Mutating a nanobody against a Bacteriovorax protein

The target was the carboxypeptidase regulatory-like domain protein from Bacteriovorax sp. DB6_IX.

Target sequence, possibly a single domain: MFIALFTTSLLAAPIKGKLYAETKCLKEDTGQLFIAAKSKLIYQIELPPRGSFQVDLPAGEYRVSYIMKNGCSANQTITHKNKAQSMGLKVRK

Starting nanobody, numbered sequentially along the chain: QVQLVESGGGLVQAGGSLRLSCAASGFTSIIIFMAWYRQAPGKEREWVAAITGVDGLTKYADSVKGRFTISRDNAKNTVYLQMNSLKPEDTAVYYCYVDSDGEYWGQGTQVTVSA

Every statement about binding here rests on computed structures and outcomes, with nothing measured by experiment.

The first variant changed S to W at position 29, in the binder's CDR1, where the serine only grazed target K38. Predicted binding improved, and the variant became the incumbent, the design on which further mutations were built. W29 lay against target A37, K38, E61, Y62 and R63, and binder D101 gained a backbone hydrogen bond to target T77. The broad indole ring probably covered surface that serine could not reach, including the nonpolar stems of charged side chains.

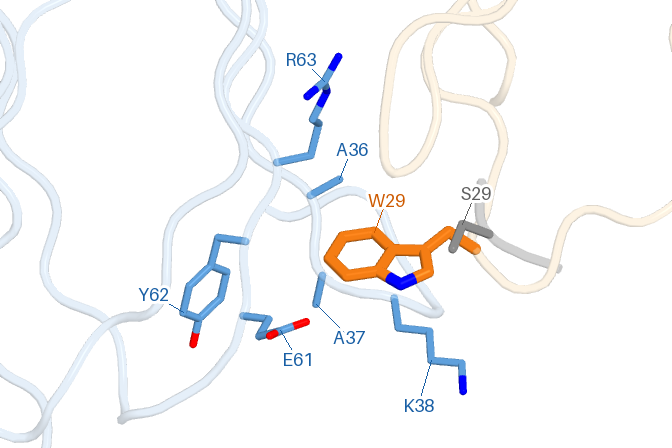
S to W at position 29, with the old side chain in gray, the new one in orange and target residues, including K38, Y62 and R63, in blue. Throughout, dashed lines are the polar contacts of just the one model drawn; the discussion ignores those that don't recur across predictions.

In CDR3, S to Y at position 100 altered a residue that made a backbone hydrogen bond to target R63. Predicted affinity fell sharply, and the incumbent stood. The complex could not be modelled with confidence, so there were no new contacts to interpret. One possibility is that the loop had no room for an aromatic ring so close to the target.

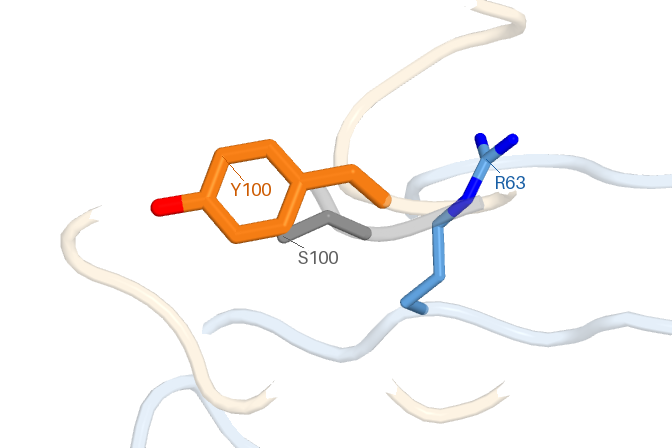
S to Y at position 100, shown with target R63.

The mutation W to Q at position 29 put a flexible amide in place of the ring that covered target A37, K38 and E61 through R63. The predicted effect was negative, so W29 stayed. Q29 touched only K38, which suggests that length could not substitute for a wide, flat surface.

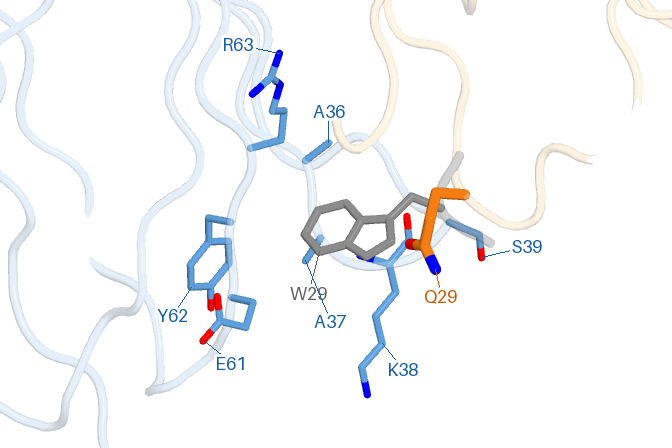
W to Q at position 29, beside target A37, K38, E61, Y62 and R63.

Next came I to S at position 30, also in CDR1. The isoleucine rested against target A36, S39, K40 and L41, and its main chain formed a hydrogen bond with that of K38. Predicted binding was greatly reduced, and the variant was dropped. S30 kept the hydrogen bond but otherwise met only S39. The backbone pairing apparently needed the support of a nonpolar side chain.

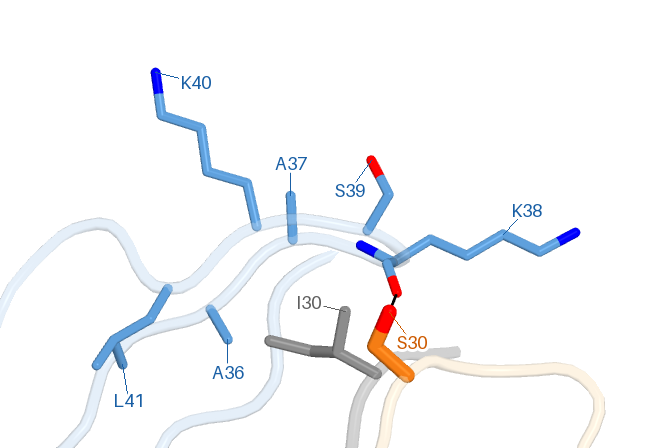
I to S at position 30, with the target segment from A36 to L41.

G to A at position 102 added a methyl group to a CDR3 residue that made only glancing contact with target R63. Predicted affinity rose, and A102 joined W29 in the incumbent. The alanine was no more engaged with R63 than the glycine had been, but the neighboring binder residue D101 gained a backbone hydrogen bond to that arginine. Because alanine allows fewer backbone conformations than glycine, it may have steadied the loop in a useful shape.

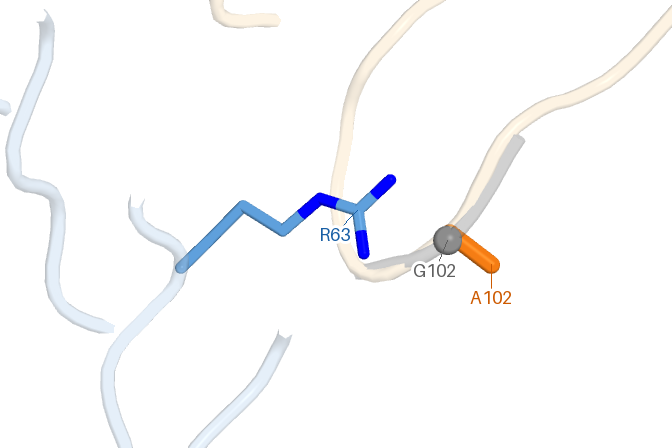
G to A at position 102, near target R63.

W to S at position 29 restored the original residue in this new background, removing the indole from target A37, K38, E61, Y62 and R63. Predicted affinity decreased, and the incumbent kept its tryptophan. S29 reached only K38. In addition, binder I30 lost contact with target A36, and binder D101 lost its bond to target R63, so the large ring may also have helped to seat other residues.

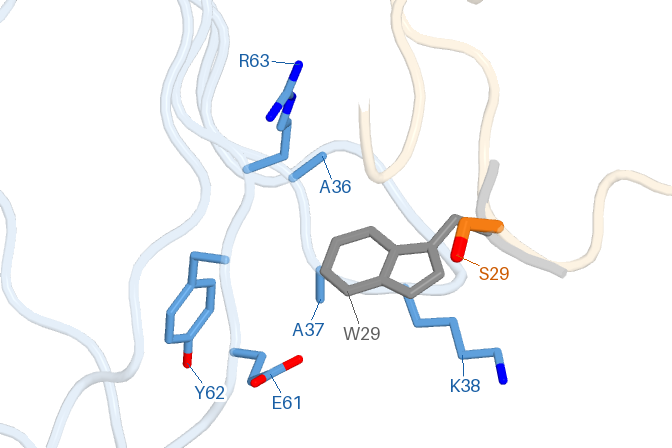
W to S at position 29, with target A36, A37, K38, E61, Y62 and R63.

I to V at position 30 removed one carbon from the side chain lying on target A36, S39, K40 and L41. This reduced predicted binding, and I30 was retained. Valine preserved the main-chain bond to target K38 but leaned on K40 alone, and the bond from binder D101 to target R63 disappeared. In this background the shorter side chain seemed to fill the site less well.

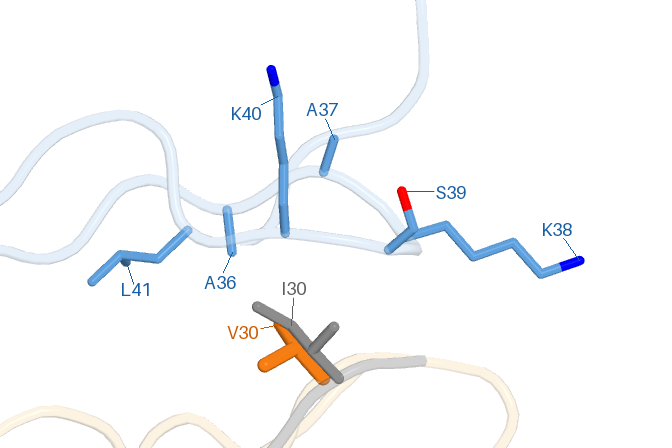
I to V at position 30, alongside target A36, K38, S39, K40 and L41.

Another variant, I to Y at position 30, offered an aromatic ring to the same target residues, A36, S39, K40 and L41. Predicted affinity fell, leaving the incumbent in place. Y30 held the backbone bond to K38 and contacted K40 and L41, but not A36 or S39. A larger residue thus reached less of the site, perhaps because a rigid ring fitted its contour poorly.

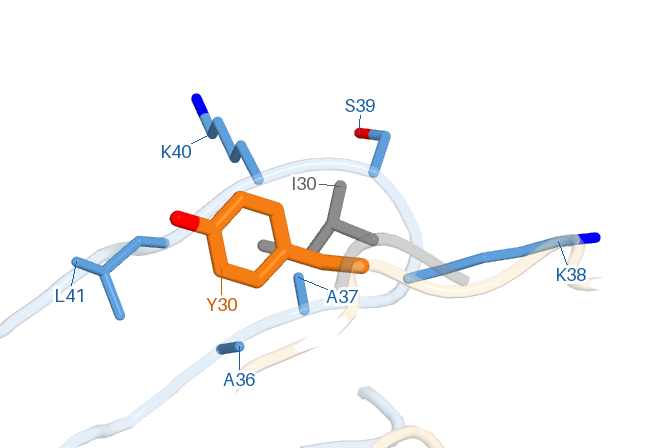
I to Y at position 30, next to target residues A36 through L41.

F to W at position 33 enlarged a CDR1 aromatic residue whose only partner was target I67. The predicted effect was positive, and W33 was carried forward. It kept the I67 contact, extended to target S73 and formed a hydrogen bond with target S65, while binder D99 gained one with target N75. Unlike phenylalanine, tryptophan has a ring NH to donate, which plausibly suited a patch where serines border a hydrophobic residue.

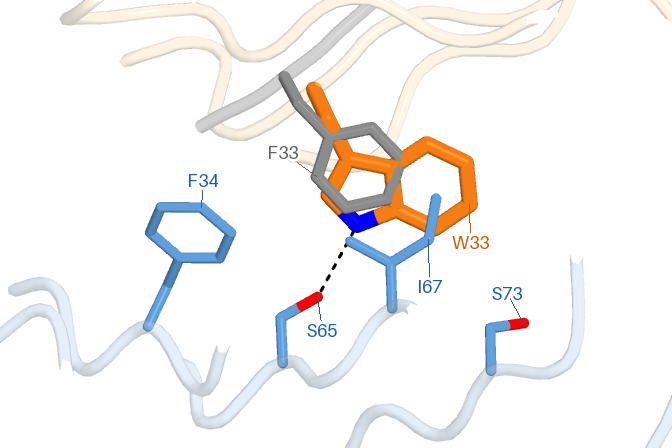
F to W at position 33, with target F34, S65, I67 and S73.

In CDR2, L to D at position 57 placed a charge where leucine had just brushed target Q44. Predicted affinity increased, and D57 entered the incumbent. The aspartate had no stable partner on the target, and binder framework residue W47 lost its contact with target K69, so the contacts did not explain the gain. An acidic group may have complemented the lysine-rich target from a distance, but that is conjecture.

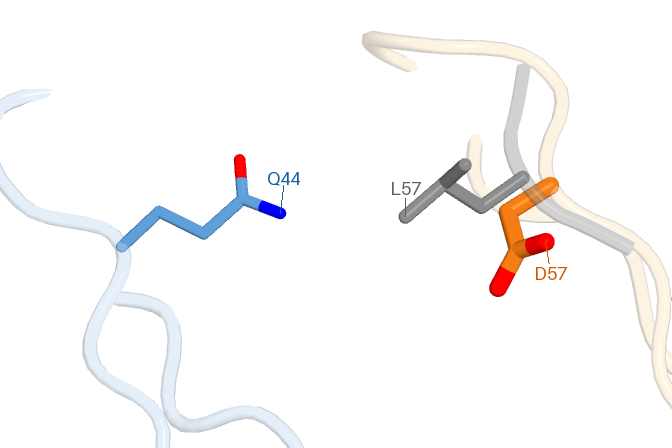
L to D at position 57, shown with target Q44.

W to L at position 29 substituted a smaller hydrophobic group for the ring spanning target A37, K38 and E61 through R63. Predicted binding was reduced, and the mutation was discarded. L29 contacted only K38, binder I30 parted from target A36, and binder S100 lost its backbone bond to target R63. Hydrophobic character alone did not appear to be enough here.

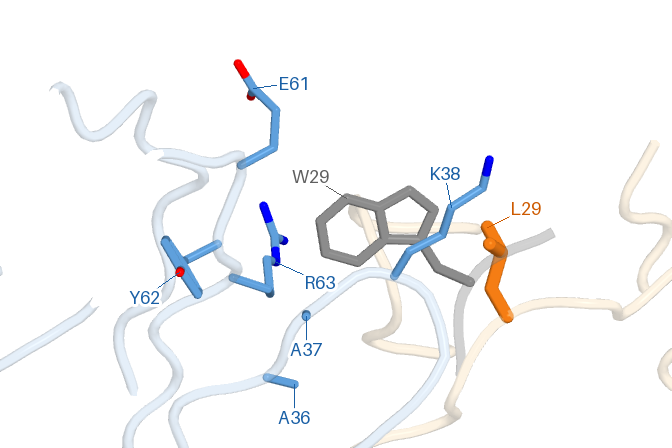
W to L at position 29, near target A36, K38, Y62 and R63.

W to R at position 33 replaced the indole that bonded to target S65 and lay against I67 and S73. Predicted affinity decreased, so W33 remained. Arginine retained only the I67 contact, and the hydrogen bond between binder D99 and target N75 was lost. Although arginine can donate hydrogen bonds, a flexible, charged chain was probably a poorer cover for I67 than an aromatic ring.

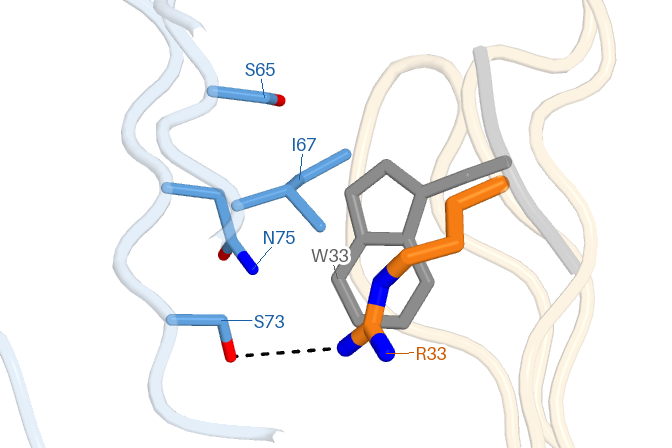
W to R at position 33, beside target S65, I67, S73 and N75.

T to Q at position 28 lengthened a polar CDR1 residue that scarcely met target K38. Predicted binding was essentially unchanged, and the incumbent kept T28. Glutamine made the same marginal contact, as might be expected at the rim of an interface, where side chains remain largely in water.

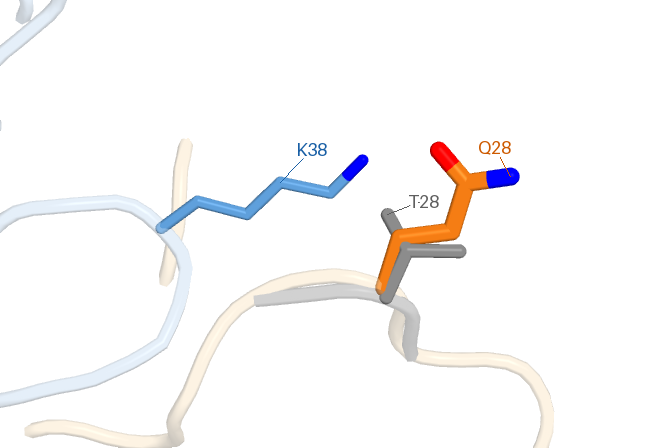
T to Q at position 28, with target K38.

I to V at position 30 was then tried in the incumbent that now carried W33 and D57, where isoleucine still touched target A36, S39, K40 and L41. Predicted affinity held about level, and I30 stayed. As before, valine kept only the K40 contact and the main-chain bond to K38, but this time binder D101 did not lose its bond to target R63. The cost of valine may therefore have depended on the rest of the interface.

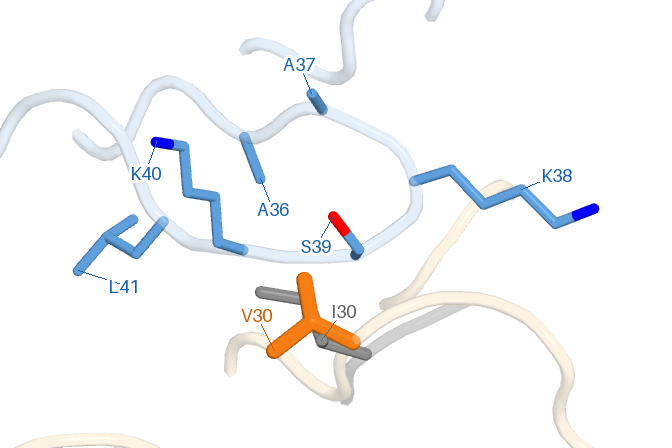
I to V at position 30, shown with target residues A36 through L41.

W to F at position 33 reversed an earlier mutation, removing the tryptophan that engaged target S65, I67 and S73. The predicted effect was roughly neutral, and W33 was kept. F33 contacted only I67, yet no loss was seen in the bond from binder D99 to target N75. The extra contacts of tryptophan thus seemed dispensable in this background, and aromatic character may have mattered more than the bond to S65.

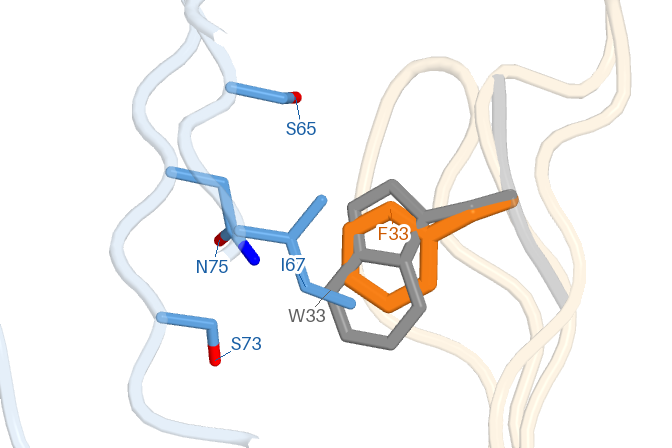
W to F at position 33, near target S65, I67, S73 and N75.

W to T at position 29 set a small, branched, polar residue where the indole met target A37, K38, E61, Y62 and R63. Predicted affinity fell, and the variant was set aside. T29 touched K38 alone, and binder I30 again lost target A36. Like serine, glutamine and leucine, threonine appeared unable to bridge the two stretches of target chain.

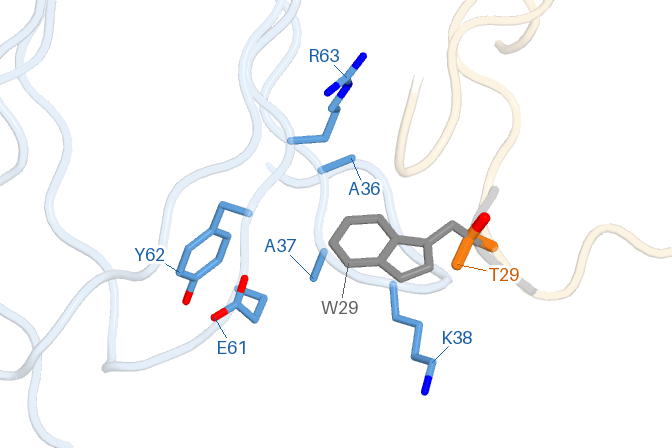
W to T at position 29, alongside target A37, K38, E61, Y62 and R63.

I to L at position 30 moved the branch point of the side chain that contacted target A36, S39, K40 and L41. There was no clear change in predicted binding, and the incumbent was retained. L30 kept the backbone bond to K38 and rested on K40 and L41. Tyrosine had reached the same partners yet lowered predicted affinity in an earlier background, so aliphatic shape and moderate size may have counted for more than the list of contacts.

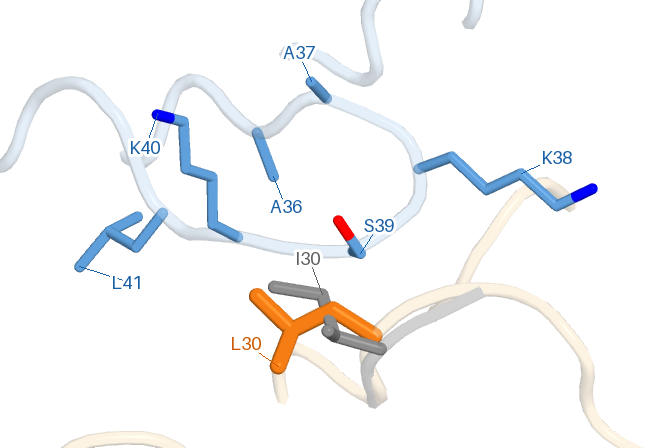
I to L at position 30, with target A36, K38, S39, K40 and L41.

D to F at position 55 exchanged a CDR2 carboxylate, in faint contact with target Q44, for a phenyl ring. Predicted affinity stayed about the same, and the mutation was not adopted. F55 settled against Q44, and binder D57 gained a hydrogen bond to target Q32. These added contacts may have been too exposed to help, or may have been offset by the loss of a negative charge.

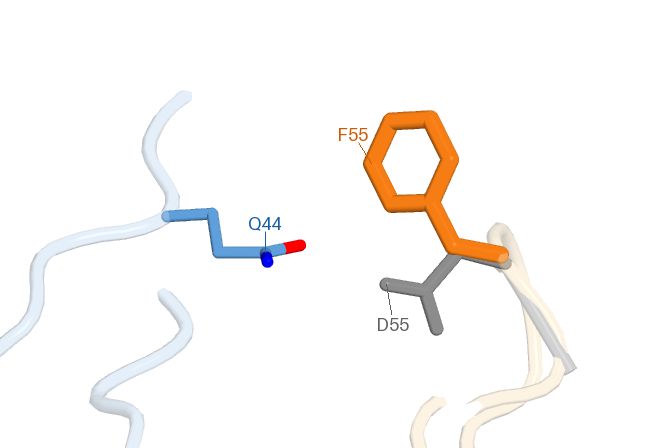
D to F at position 55, beside target Q44.

The best design overall combined S to W at position 29, F to W at position 33, L to D at position 57 and G to A at position 102. Its predicted binding was greatly improved over the starting nanobody, and its interface was modelled with confidence.

Final sequence: QVQLVESGGGLVQAGGSLRLSCAASGFTWIIIWMAWYRQAPGKEREWVAAITGVDGDTKYADSVKGRFTISRDNAKNTVYLQMNSLKPEDTAVYYCYVDSDAEYWGQGTQVTVSA

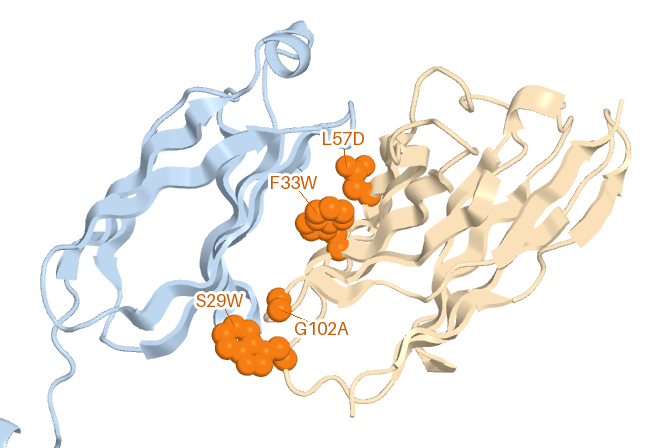
The whole final complex, with the target in pale blue, the binder in pale orange and the side chains that differ from the start as orange spheres.

For this target, the predictions favored a CDR1 that laid large nonpolar side chains across the strands and an adjoining loop. Binder position 29 did best with tryptophan, the only residue tried that joined target A37 and K38 to the stretch from E61 to R63. Position 30 favored a medium aliphatic side chain beside its backbone bond to target K38, with leucine comparable to isoleucine and valine tolerated in only one of two backgrounds. Position 33 favored an aromatic ring over target I67, with tryptophan matching or exceeding phenylalanine.

CDR3 supplied most of the polar contacts in the model. Binder D99 formed a salt bridge with target R63 and hydrogen bonds with S65 and N75. Binder S100 and D101 made backbone bonds to target R63, with D101 also reaching target T77, while binder Y97 and E103 bonded to target N75. In this loop the predictions preferred serine to tyrosine at position 100 and alanine to glycine at 102, and in CDR2 they preferred aspartate to leucine at 57. Binder I32, W47, T52, V54 and K59 added further packing, but like Y97, D99, D101 and E103 they were never varied, so their preferences remained untested.

The predictions weighed most heavily against tyrosine at binder position 100 and serine at 30. They also disfavored smaller residues at 29, tyrosine at 30 and arginine at 33, while the mutations tried at the peripheral positions 28 and 55 offered no predicted gain.